Designing an antibody against the tail terminator

An aspartate on a helix of the target, the tail terminator, sat among lysine, arginine and tyrosine side chains from the starting antibody's light chain. Every structure and outcome described here was computed from models of the complex, and none was measured.

Target sequence: MFAYHAQVVRDWLDENMPVRVSTDVPKTRPAQLITIDSAPISSGYSGAKARVLARRRLIIYSWGANELDAYNLIEQTREWLLKLPGKGRGVHAVDIAGEPARRDDIESETRRFVMTVDVVMRSNP

Starting antibody Fv: VH: EVQLLESGGGLVQPGGSLRLSCAASGFTISDSAMSWVRQAPGKGLEWVSSIYPLKNATYYADSVKGRFTISRDNSKNTLYLQMNSLRAEDTAVYYCARWGIGDGGSGGLFPVWGQGTTVTVSS VL: QAVLTQPASLSASPGASASLTCTLRSGISVGDYRIYWYQQKPGSPPQYLLRYHSDSDKQQGSGVPSRFSGSKDASANAGILLISGLQSEDEADYYCMIKESPTFVFGGGTKLTVL

That aspartate was D14. Antibody residues are marked heavy or light, unmarked residues belong to the target, and numbering runs sequentially along each chain. Each variant was made from, and compared with, the best design so far, called the incumbent.

The first variant, light S56D, altered a CDR-L2 serine whose backbone hydrogen-bonded to Q7 and R10. Predicted binding was essentially unchanged, so the serine stayed. Aspartate made the same bonds, probably because they did not depend on the side chain.

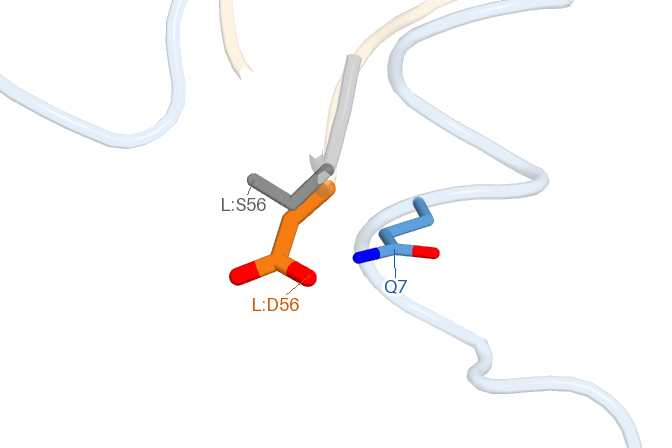
Light S56D beside Q7, with the old side chain in gray, the new one in orange and the target in blue. Here and below, any dashes link polar atoms that lie close in one sampled model; the text counts only contacts that most of the models share.

Heavy L54A + light K99L changed two contact points. The CDR-H2 leucine had rested against Q76, E79 and W80. The CDR-L3 lysine had formed a salt bridge with D14, hydrogen-bonded to the backbone of D14, M17 and V19, and lain along V19 and R20. This variant ranked far lower and was dropped. The model could not place it reliably on the target. Losing the lysine's charge was a plausible cause, but the two mutations were not separated.

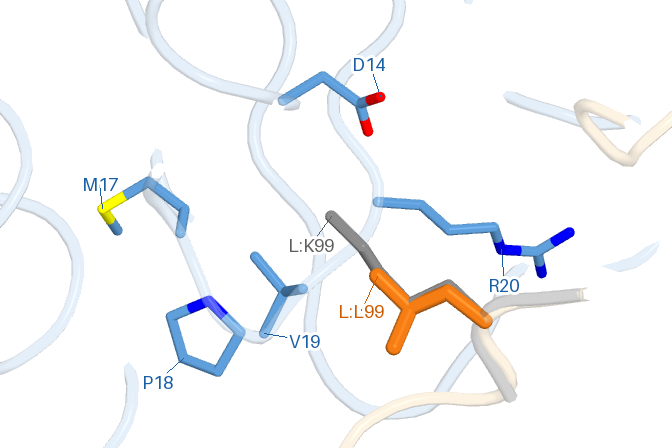
Light K99L, overlaid on the earlier pose, with D14, M17, V19 and R20.

Heavy G105Y put a ring on a CDR-H3 glycine that only grazed R89. It ranked about level with the incumbent and was not kept. The tyrosine also just grazed R89, suggesting that it found little to grip, although heavy G104 gained a backbone hydrogen bond with K87.

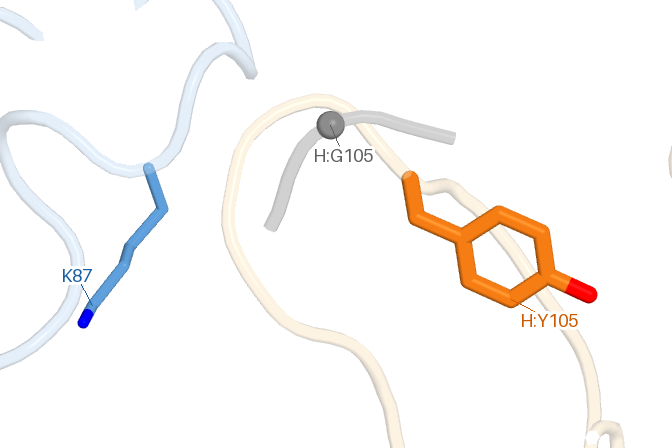
Heavy G105Y shown with K87.

Heavy I29L changed a CDR-H1 residue with no consistent target contact. The ranking hardly moved, and the incumbent stood. Leucine likewise stayed off the target, and the loss of packing between heavy Y52 and M17 had no evident cost.

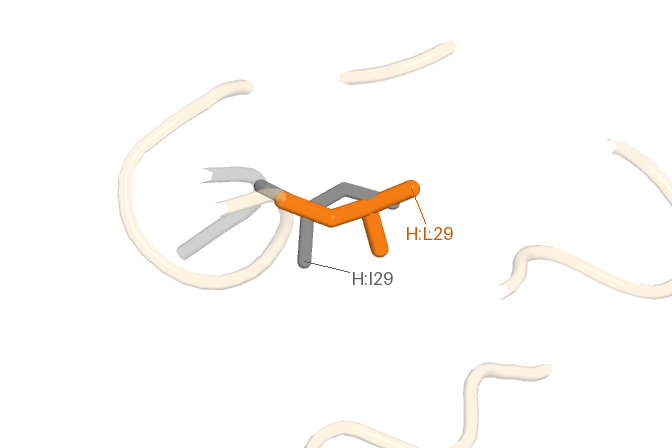
Heavy I29L, with no target residue near enough to draw.

Heavy G107D added a charge where CDR-H3 brushed E15. Predicted binding remained about the same, and glycine was retained. The aspartate still only brushed E15, while heavy W99 gained packing against that glutamate and light R51 lost its salt bridge to it. These changes may have offset each other.

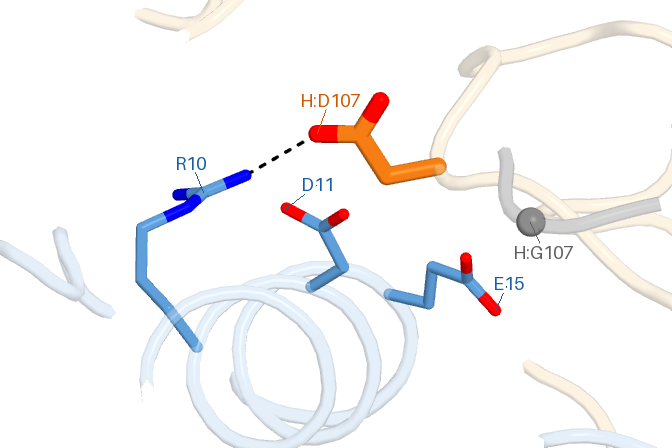
Heavy G107D near R10, D11 and E15, with the old binder overlaid on the new pose.

Light D32H replaced a CDR-L1 aspartate that lay against P26 and hydrogen-bonded through its backbone to R20. The mutation was predicted to weaken binding and was rejected. Histidine preserved both contacts, so the local picture did not explain the drop, though heavy L54 lost its packing with W80.

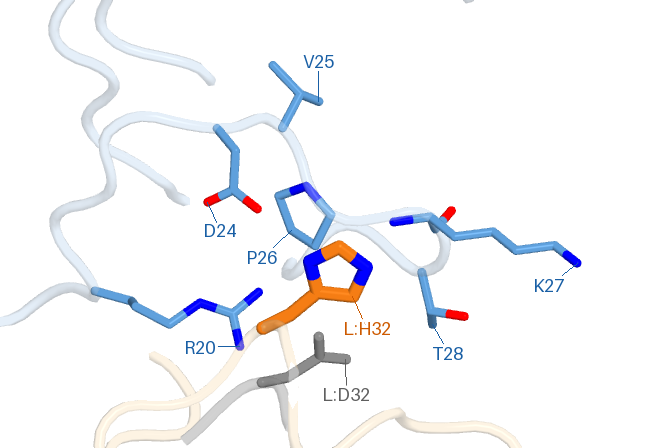
Light D32H with R20, P26, K27 and T28.

Heavy G108Q + light K99Y replaced a glycine whose backbone bonded to E15, along with the lysine paired with D14. Predicted binding was greatly reduced, leaving the incumbent in place. No dependable complex emerged. Tyrosine could not have supplied the salt bridge, but the glutamine may also have contributed.

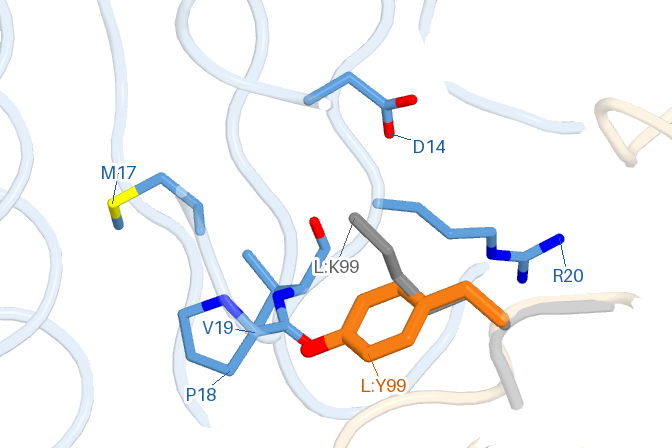
Light K99Y, overlaid on the earlier pose, with D14, M17, V19 and R20.

Light K99R exchanged that same partner of D14 for another positive residue. It ranked far lower and was discarded, again without a reliable binding orientation. This single mutation suggested that charge alone was insufficient. Lysine's compact ammonium group probably fitted between D14 and the nearby backbone carbonyls in a way that arginine's broad, flat tip could not, and that leucine and tyrosine could not mimic.

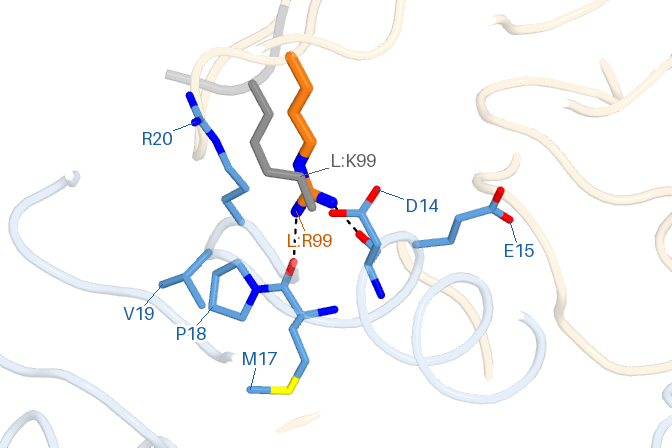
Light K99R among D14, E15, M17, V19 and R20.

Light D57E lengthened a CDR-L2 acid that formed a salt bridge with R10 and sat near the like-charged D11. The variant ranked higher and became the incumbent. The pose shifted, with glutamate lying against Q7 and T23 and hydrogen-bonding to T23. Heavy W99 gained contact with E15, heavy G100 with R89 and light S101 with the V19 backbone, while light R34 and heavy L54 gave up some contacts. The extra methylene may have let the acid escape D11 and reach a new partner.

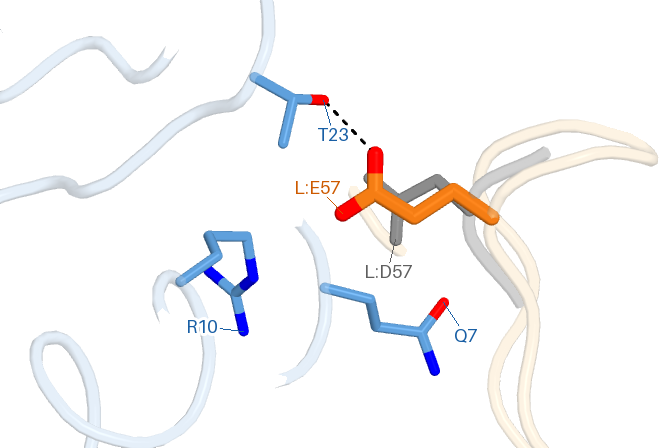
Light D57E with Q7, R10 and T23, the old binder overlaid on the new pose.

Heavy D103P + light H53Y changed residues in glancing contact with G88 and D24, respectively. Predicted binding improved, and both were carried forward. The tyrosine packed against D24 and hydrogen-bonded to it, whereas the proline remained marginal and heavy G100 lost its bond to R89. The D24 contact was the visible gain, but proline might have stiffened CDR-H3, so neither mutation could take sole credit.

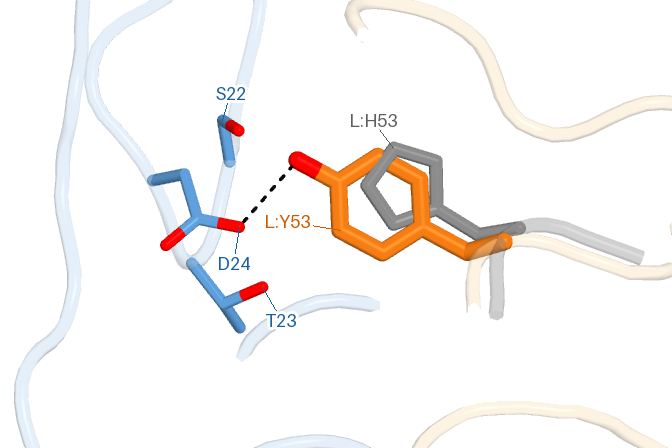
Light H53Y beside S22, T23 and D24.

Heavy Y52A removed a CDR-H2 ring that lay across N16, M17 and P18. It ranked far below the incumbent and was set aside. Alanine made no lasting contact, and the pose shifted. Heavy W99 picked up N16 and M17, but apparently could not replace the tyrosine's broad packing surface.

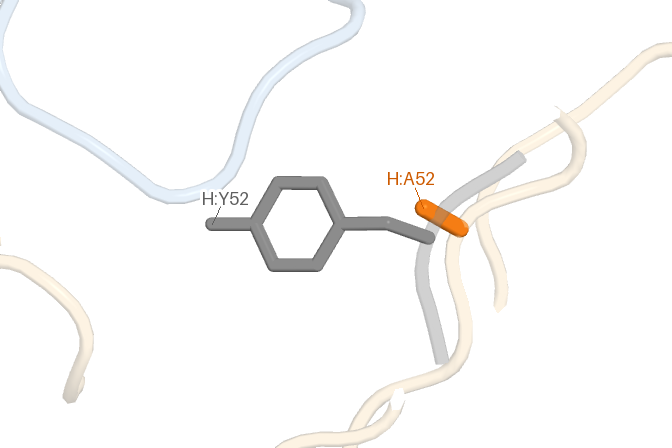
Heavy Y52A, with the old binder overlaid on the new pose and no target residue close enough to draw.

Heavy G107S returned to a glycine that by now had no consistent target contact. The mutation was predicted to strengthen binding and joined the incumbent. Serine only skimmed D11, E15 and R89, which left the gain poorly explained. A small neutral group may have suited these acidic neighbours better than aspartate, although aspartate had been tested in an earlier design.

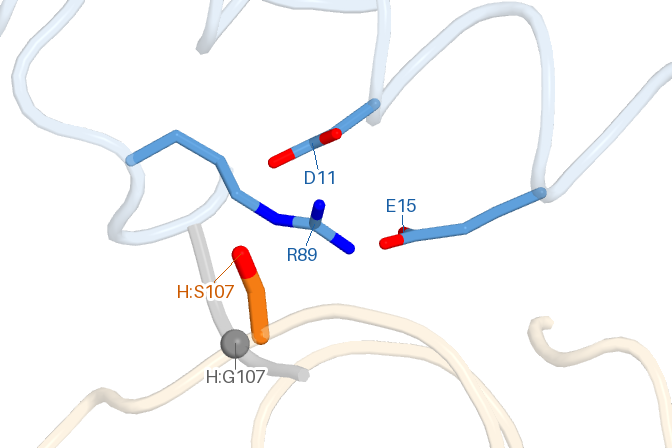
Heavy G107S near D11, E15 and R89.

Heavy I101T put a smaller, polar residue in place of an isoleucine resting against R89. Predicted binding was reduced, so isoleucine stayed. Threonine scarcely reached E15 and R89, and light E57 lost a contact with Y4. The larger nonpolar surface probably lay better along the arginine side chain.

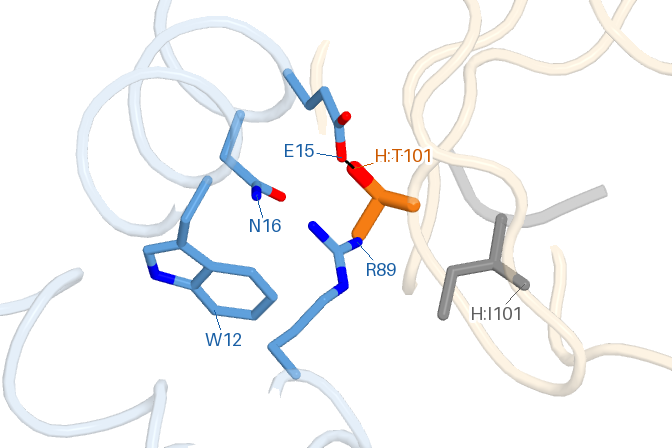
Heavy I101T with W12, E15, N16 and R89, the old binder overlaid on the new pose.

Heavy S106E changed a CDR-H3 serine that had no stable partner on the target. The variant ranked much lower and was not adopted. Glutamate made only fleeting contact with E15 and R89, while light E57 left Y4 and T23 for a salt bridge with R10. Repulsion from E15 might have disturbed the wider interface.

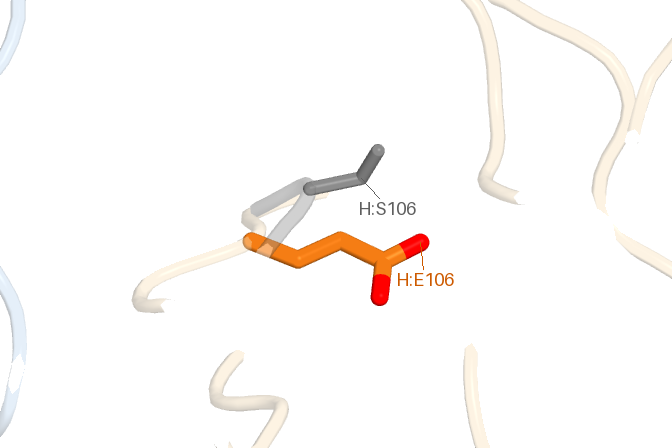
Heavy S106E, with no target residue within drawing distance.

Heavy L54I moved the branch point of a side chain nestled against M17, P18 and W80. Predicted binding was sharply reduced, and leucine was kept. Isoleucine held M17 and W80 but traded P18 for Q76, and light E57 again swapped Y4 and T23 for R10. Shape seemed to matter here beyond hydrophobicity alone.

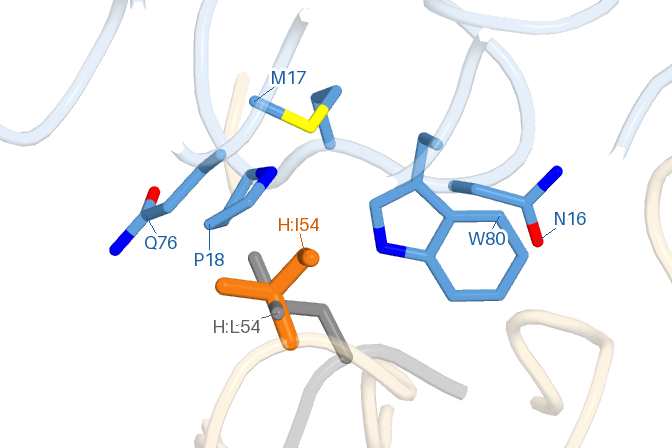
Heavy L54I among M17, P18, Q76 and W80.

Heavy G100S gave a side chain to a glycine at the fringe of E15 and R89. It ranked far lower, and the incumbent held. Serine packed against and hydrogen-bonded to E15, and the loop gained backbone bonds with G88, though light E57 lost Y4. These contacts did not account for so large a fall; perhaps the loop needed glycine's backbone freedom.

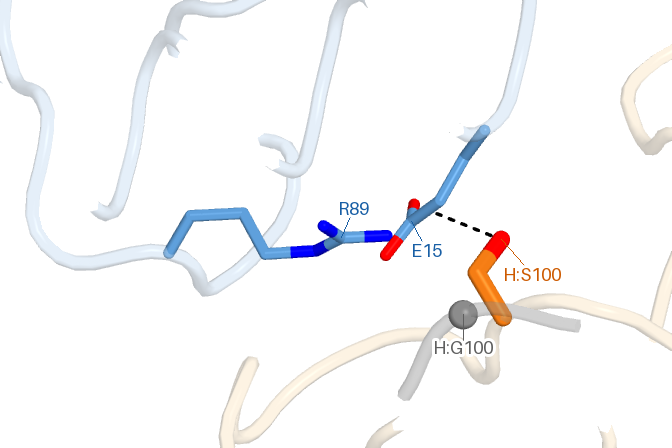
Heavy G100S with E15 and R89.

Light Y33P replaced a CDR-L1 tyrosine that by then only brushed R20. It was predicted to weaken binding greatly and was rejected. Proline brushed R20 too, while light K58 lost its backbone bond to Q7. Proline's constrained backbone may have distorted the loop between light D32 and light R34, both of which contacted the target.

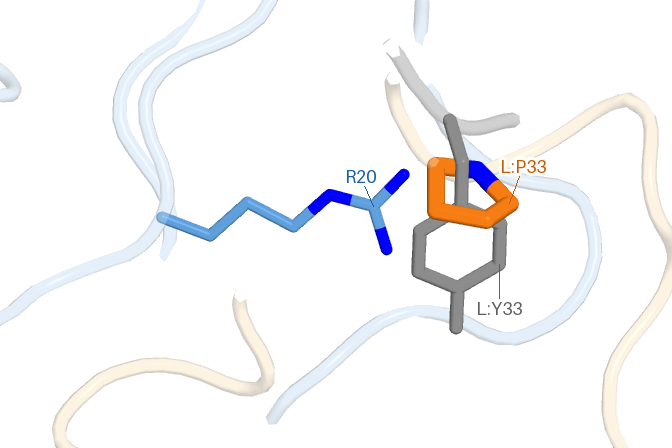
Light Y33P beside R20.

The best design overall was heavy D103P + heavy G107S + light H53Y + light D57E. It ranked far higher than the start, and its interface was predicted with confidence.

Final antibody Fv: VH: EVQLLESGGGLVQPGGSLRLSCAASGFTISDSAMSWVRQAPGKGLEWVSSIYPLKNATYYADSVKGRFTISRDNSKNTLYLQMNSLRAEDTAVYYCARWGIGPGGSSGLFPVWGQGTTVTVSS VL: QAVLTQPASLSASPGASASLTCTLRSGISVGDYRIYWYQQKPGSPPQYLLRYYSDSEKQQGSGVPSRFSGSKDASANAGILLISGLQSEDEADYYCMIKESPTFVFGGGTKLTVL

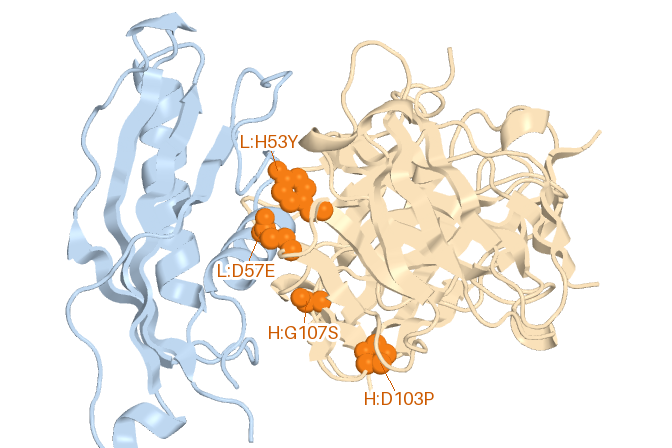
The whole final complex, with the target in pale blue, the binder in pale orange and side chains that differ from the start as orange spheres.

Against this target, the predictions favored a lysine at light 99 to meet D14, an aromatic ring at heavy 52 over N16, M17 and P18, and a leucine at heavy 54 against M17, P18 and W80. They preferred glutamate at light 57, reaching Y4 and T23, and nonpolar isoleucine at heavy 101 beside R89. Tyrosine at light 53, bonded to D24, was favored together with proline at heavy 103. Elsewhere in CDR-H3, they favored glycine at heavy 100 and serine at heavy 107.

The predictions argued against an acid at heavy 106, histidine at light 32 and proline at light 33. They also disfavored seemingly mild swaps at close-fitting positions, namely arginine at light 99 and isoleucine at heavy 54, where this surface appeared to select for side-chain shape as well as charge or hydrophobicity.